The starting design is an 83-residue helical minibinder that rests its second and third helices against flavodoxin from Vibrio.

Target sequence: MNHPLPSVIDDKNQWLLDQVNVEFPTKESLIGRDLYQTALTEKQYKMWSGDTSLAPVVDELYLVDFHRLTIMFSILQAKQWPAEQDQAHLIEFFTQIILSDAHQLYVGFHGNTPVTAAIVTDKDESVLISDIVIPPTDNAQFKSSFCQQILTLKENVNLDNLWVEV

Starting design: SLEEDIEEYGEVIDRLVDLGRRLKRGPDEETEERFEKNKERKDYLSRRILRALLYVKDGEEYFRLVDEYDRKYAVYKEEVLNQ

On binder helix 2, Arg47 reaches the target's backbone, Arg51 pairs with target Glu28 and Glu92, and Leu50 and Leu54 lie against target Ile71. Helix 3 covers the target's stretch from Asp65 to Arg68. All structures and binding effects here are computed predictions, not experimental results. Each step modifies the reference, meaning the best design so far.

## Step 1: Y69H

What does Y69H, a smaller ring on helix 3, do?

Prediction: The variant is expected to bind more tightly and becomes the reference. Like tyrosine, histidine packs against target His67 and hydrogen-bonds to it. The benefit may lie nearby: binder Ser46 gains a hydrogen bond to that histidine, binder Leu53 meets target Ile71, and binder Leu54 trades Ile71 for target Glu92.

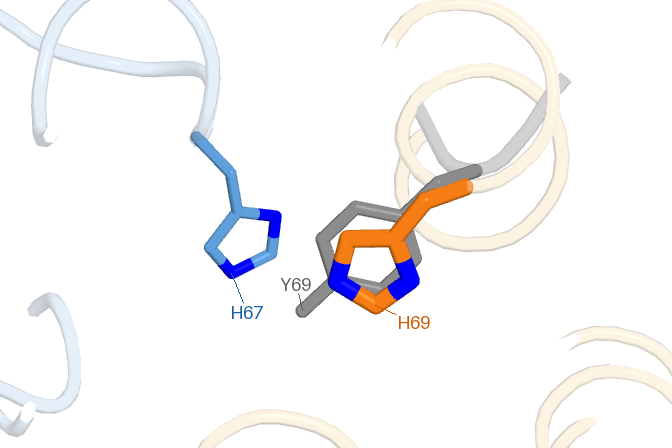
Y69H beside target His67, with the old side chain gray, the new one orange and target residues blue. Dashes in these pictures mark polar contacts in a single prediction; a bond that most other predictions lack is treated as absent in the text.

## Step 2: R47I

Can a branched hydrocarbon replace arginine on helix 2, as in R47I?

Prediction: The calculation strongly disfavors it. Binder Arg47 hydrogen-bonds to the backbone of target Gln19 and Gln96 and lies against Val22, Gln96 and Ile98. With isoleucine, no reliable binding arrangement emerges, probably because its side chain cannot donate those bonds.

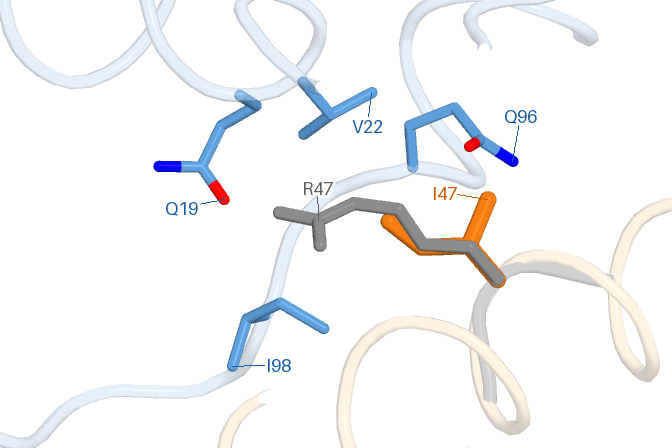
R47I overlaid on the reference pose, with target Gln19, Val22, Gln96 and Ile98.

## Step 3: L50D

What follows when L50D puts an acid on helix 2?

Prediction: Affinity is expected to fall sharply. Binder Leu50 sits against target His67 and Ile71, whereas the aspartate variant cannot be placed with confidence. Burying a charge there plausibly costs too much.

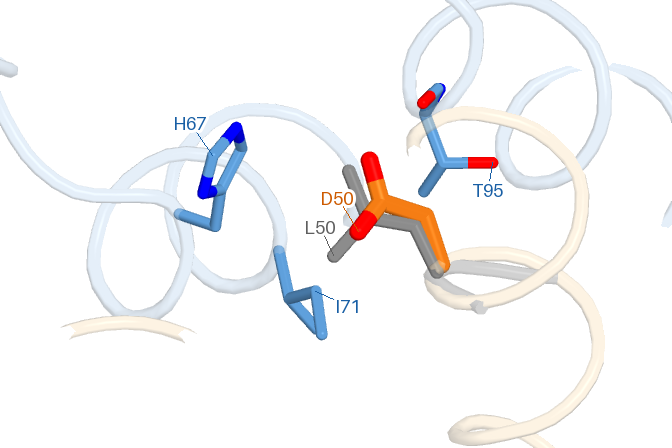
L50D overlaid on the reference pose, with target His67, Ile71 and Thr95.

## Step 4: Y55S

Is one hydroxyl as good as another in Y55S, on helix 2?

Prediction: This variant is predicted to bind more weakly. Binder Tyr55 touches and hydrogen-bonds to target Glu92. Serine, apparently too short, makes no lasting contact, and binder Leu54 also loses that glutamate.

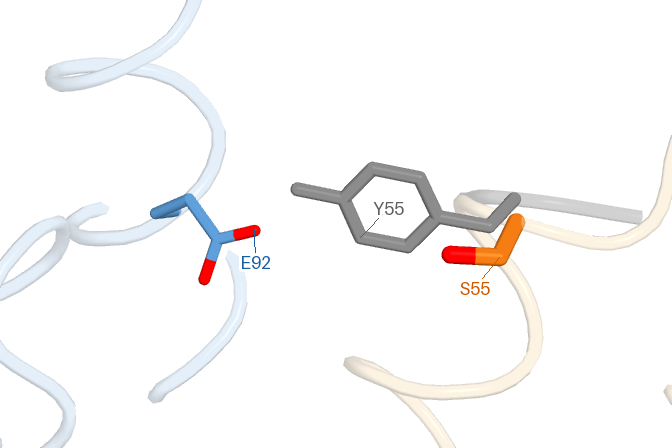
Y55S beside target Glu92.

## Step 5: L50H and V66E

How do L50H on helix 2 and V66E on helix 3 fare together?

Prediction: The computed effect is strongly negative. In the reference, binder Leu50 contacts target His67 and Ile71, and binder Val66 contacts target Arg68. The variant has no dependable placement. Histidine may crowd its site, but either substitution could be responsible.

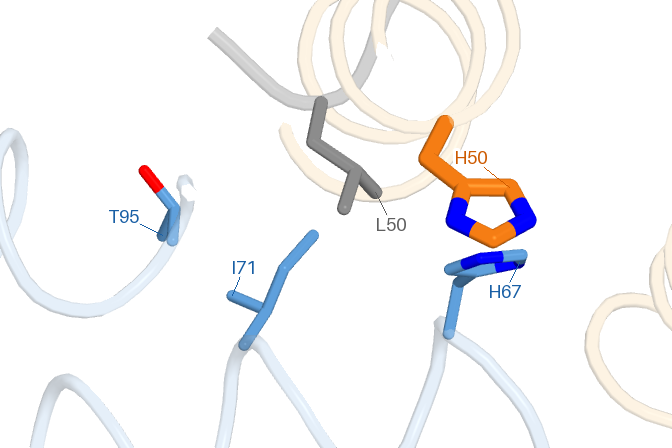
L50H overlaid on the reference pose, with target His67, Ile71 and Thr95.

## Step 6: R47E

What if R47E reverses a charge on helix 2?

Prediction: By the model, binding is far less likely, and no convincing complex forms. Binder Arg47 presumably donates its hydrogen bonds to backbone carbonyls of target Gln19 and Gln96. Glutamate, itself an acceptor, cannot do that job.

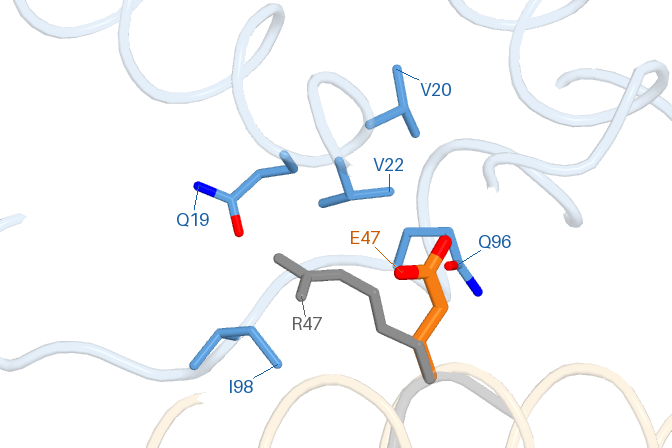
R47E overlaid on the reference pose, with target Gln19, Val22, Gln96 and Ile98.

## Step 7: L53W

Does a larger hydrophobic group on helix 2, L53W, help?

Prediction: It is expected to reduce affinity greatly. Binder Leu53 rests on target Ile71, while tryptophan leaves the binder's position uncertain. The double ring may need more room than this site offers.

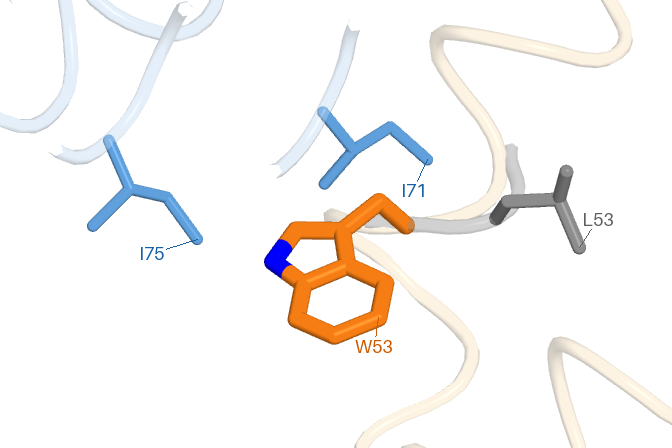
L53W overlaid on the reference pose, with target Ile71 and Ile75.

## Step 8: V66W

How does helix 3 respond to tryptophan, in V66W?

Prediction: Much weaker binding is predicted. The binder's compact Val66 lies against target Arg68. Tryptophan can stack on arginine, yet the model finds no trustworthy fit, suggesting that space is limited.

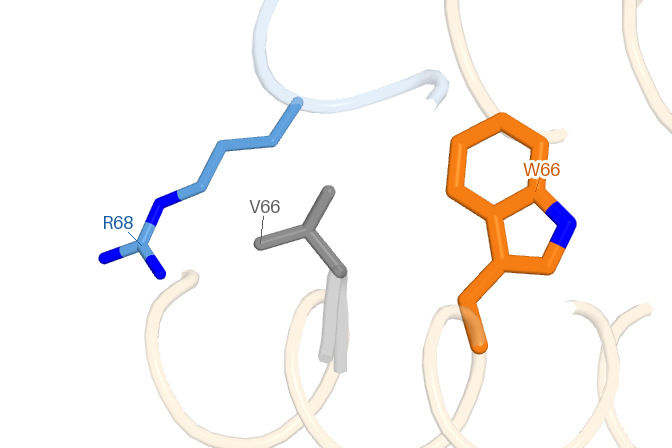
V66W overlaid on the reference pose, with target Arg68.

## Step 9: R47H

Can another nitrogen-bearing side chain serve on helix 2, through R47H?

Prediction: The substitution is heavily disfavored by the calculation. The bonds from binder Arg47 to the target's backbone give way to an unresolved interface. Histidine can donate a hydrogen bond, but it is shorter and usually neutral, so reach or charge probably matters too.

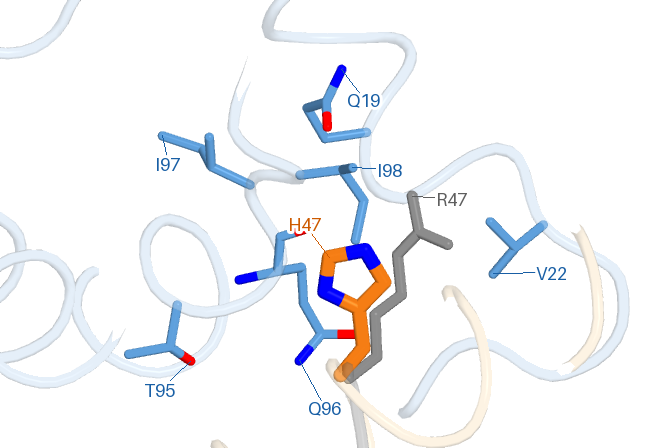
R47H overlaid on the reference pose, with target Gln19, Val22, Gln96 and Ile98.

## Step 10: L54E

What does L54E do farther along helix 2?

Prediction: Its predicted effect is large and negative. Binder Leu54 nestles against target Ile91, Glu92 and Thr95, and glutamate yields no credible docking. An acid likely suits neither the hydrophobic isoleucine nor the neighboring negative charge.

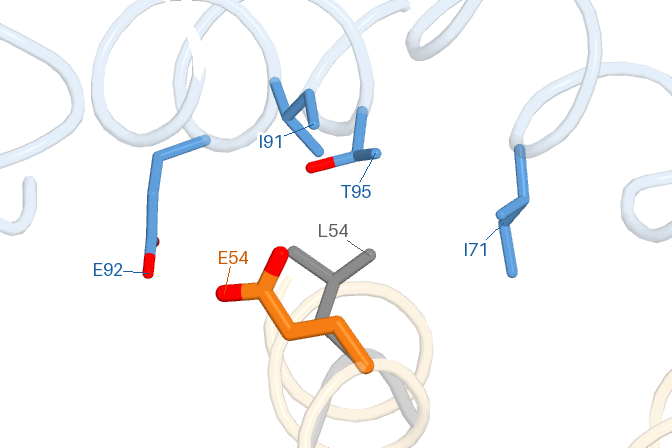
L54E overlaid on the reference pose, with target Ile71, Ile91, Glu92 and Thr95.

## Step 11: D43N and D70N

Suppose D43N on helix 2 and D70N on helix 3 turn acids into amides: what changes?

Prediction: The pair is expected to reduce affinity. Binder Asn43 still touches target Ile98. Binder Asn70 keeps its contact with target Phe66 and its bonds to the backbone of His67 and Arg68, but loses the His67 side chain. Binder Ser46 and His69 also lose their hydrogen bonds to that histidine, and binder Phe63 leaves target Arg68. This points toward D70N, though neither substitution is tested alone.

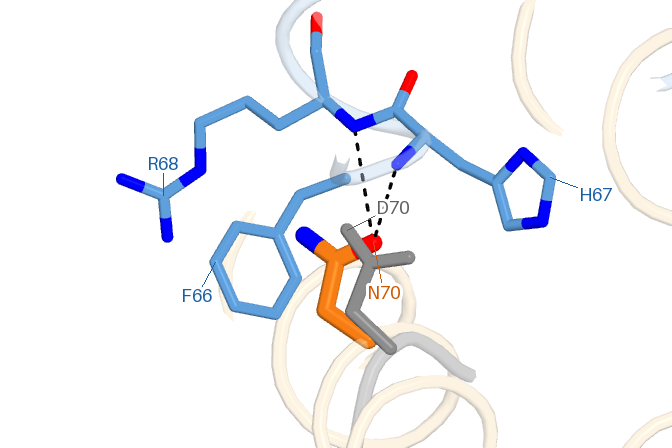
D70N beside target Phe66, His67 and Arg68.

## Step 12: R51L

What comes of exchanging charge for hydrophobicity on helix 2, with R51L?

Prediction: The design is predicted to bind far more weakly. Binder Arg51 forms salt bridges with target Glu28 and Glu92 and touches Thr26. Leucine keeps only packing against Glu92, and the binder shifts, shedding contacts from its Tyr55, Phe63 and Lys77. This acidic patch appears to need a positive partner.

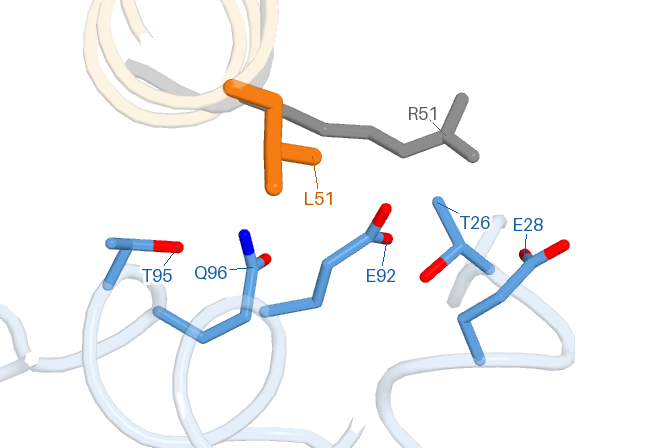
R51L beside target Thr26, Glu28, Glu92, Thr95 and Gln96.

## Step 13: L50N

How does a small amide fare on helix 2, in L50N?

Prediction: The calculation favors it, and it becomes the reference. Binder Asn50 keeps leucine's contact with target His67 and exchanges Ile71 for Thr95, hydrogen-bonding to that residue's backbone. Binder Tyr9 and Ile49 now touch target His67, and binder Glu60 pairs with target Arg68, although binder Leu54, Tyr62 and Val66 lose contacts. Since the similarly sized aspartate does so poorly, the site seems to accept a compact polar group provided it is neutral or can donate a hydrogen bond.

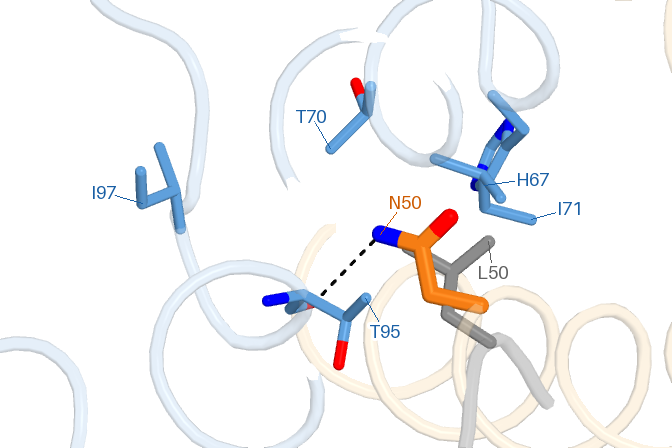
L50N beside target His67, Thr70, Ile71, Thr95 and Ile97.

## Step 14: K24R and F63E

What results from combining K24R on helix 1 with F63E on helix 3?

Prediction: Together they are expected to enhance affinity, and both enter the reference. Binder Phe63 lies against target Arg68 and Ile71, whereas Glu63 forms a salt bridge with Arg68. Binder Tyr9 and Asn50 gain hydrogen bonds to target His67, which loses its bond to binder Ser46 and some packing. Binder position 24 has no lasting target contact with either side chain, so the salt bridge is a plausible cause, though it is not isolated.

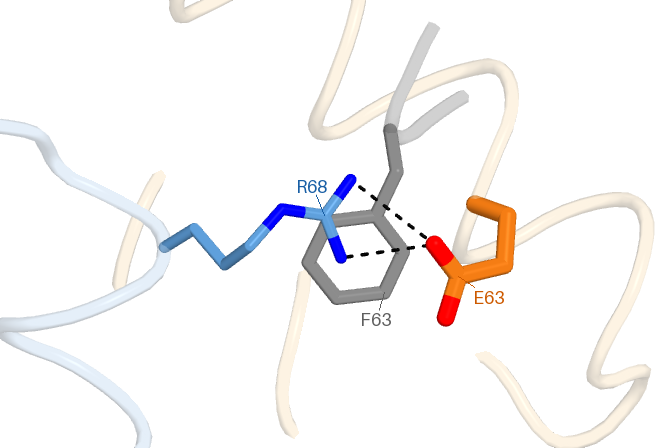
F63E beside target Arg68, with the old binder overlaid on the new pose.

## Step 15: H69L

Does it matter if H69L removes a polar ring from helix 3?

Prediction: Computed binding is about unchanged, and the reference keeps His69. Leucine still touches target His67 but cannot hydrogen-bond to it, while contacts elsewhere rearrange. Packing may be enough at this position.

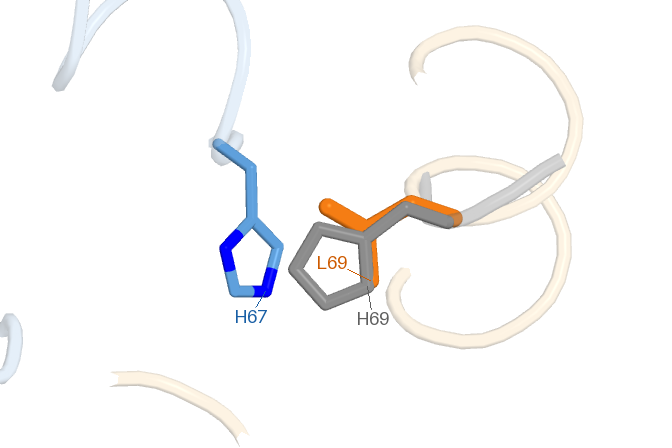
H69L beside target His67.

## Step 16: Y9R and R47Y

Can helices 1 and 2 swap side chains, through Y9R and R47Y?

Prediction: The variant is much less likely to bind, by the model. In the reference, binder Tyr9 hydrogen-bonds to target His67 and binder Arg47 holds the target's backbone. After the swap, no arrangement is convincing. Earlier steps make losing Arg47 the likelier cause, but Y9R may contribute.

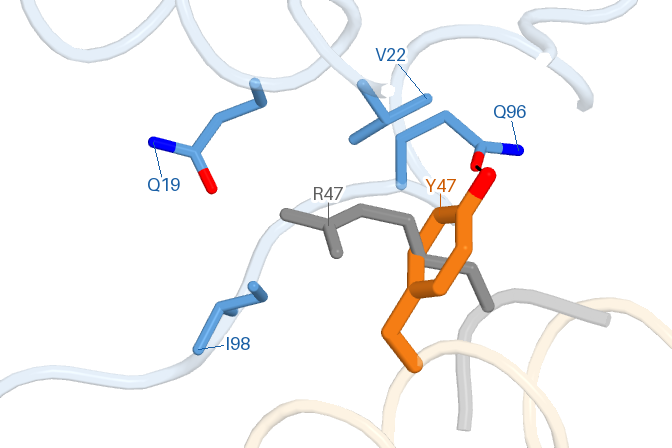
R47Y beside target Gln19, Val22, Gln96 and Ile98.

## Step 17: S46G and Y62H

What is the effect of S46G on helix 2 with Y62H on helix 3?

Prediction: The calculation strongly disfavors the pair. Binder Ser46 only grazes target His67 and Ile98, and glycine makes no stable contact. Either ring at binder position 62 merely brushes target Ile71. These contacts hardly explain the result, though binder Asn50 and Lys77 lose hydrogen bonds to target His67 and the Asp65 backbone, respectively. Glycine might loosen the helix, but its effect cannot be separated from that of Y62H.

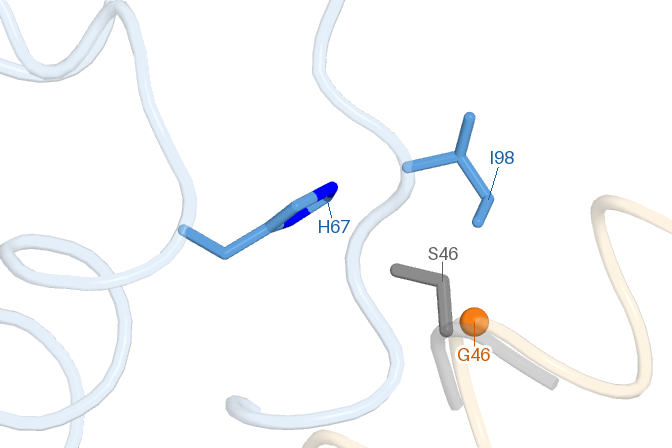
S46G beside target His67 and Ile98.

## What this target wants

The best design comes from step 14. It carries K24R, L50N, F63E and Y69H and is predicted to bind much more tightly than the start, with a confidently modelled interface.

Final design: SLEEDIEEYGEVIDRLVDLGRRLRRGPDEETEERFEKNKERKDYLSRRINRALLYVKDGEEYERLVDEHDRKYAVYKEEVLNQ

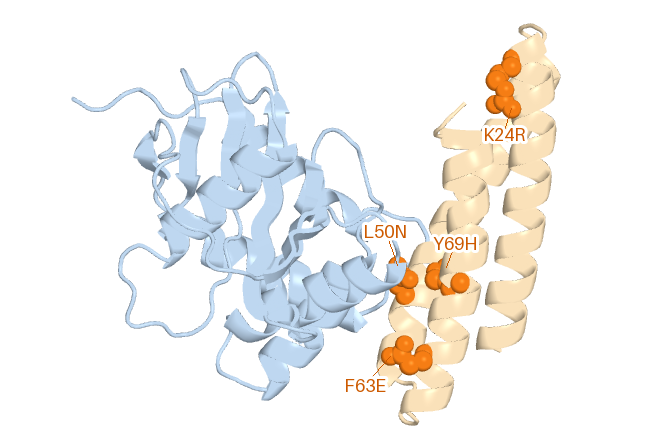
The final complex, with the target pale blue, the binder pale orange and the substituted side chains as orange spheres.

On binder helix 2, the predictions favor arginine at 47 to reach the target's backbone, and arginine at 51 for target Glu28 and Glu92. They also favor a small neutral amide at 50, leucines at 53 and 54 against target Ile71 and Ile91, and tyrosine at 55 to reach target Glu92.

On helix 3, the favored design offers acids at 63 and 67 to target Arg68, a compact valine at 66, and aspartate at 70 for the backbone of target His67 and Arg68. Binder position 69 accepts histidine or leucine.

The predictions argue against replacing either interface arginine, placing acids at binder positions 50 or 54, shortening 55 to serine, or putting tryptophan at 53 or 66.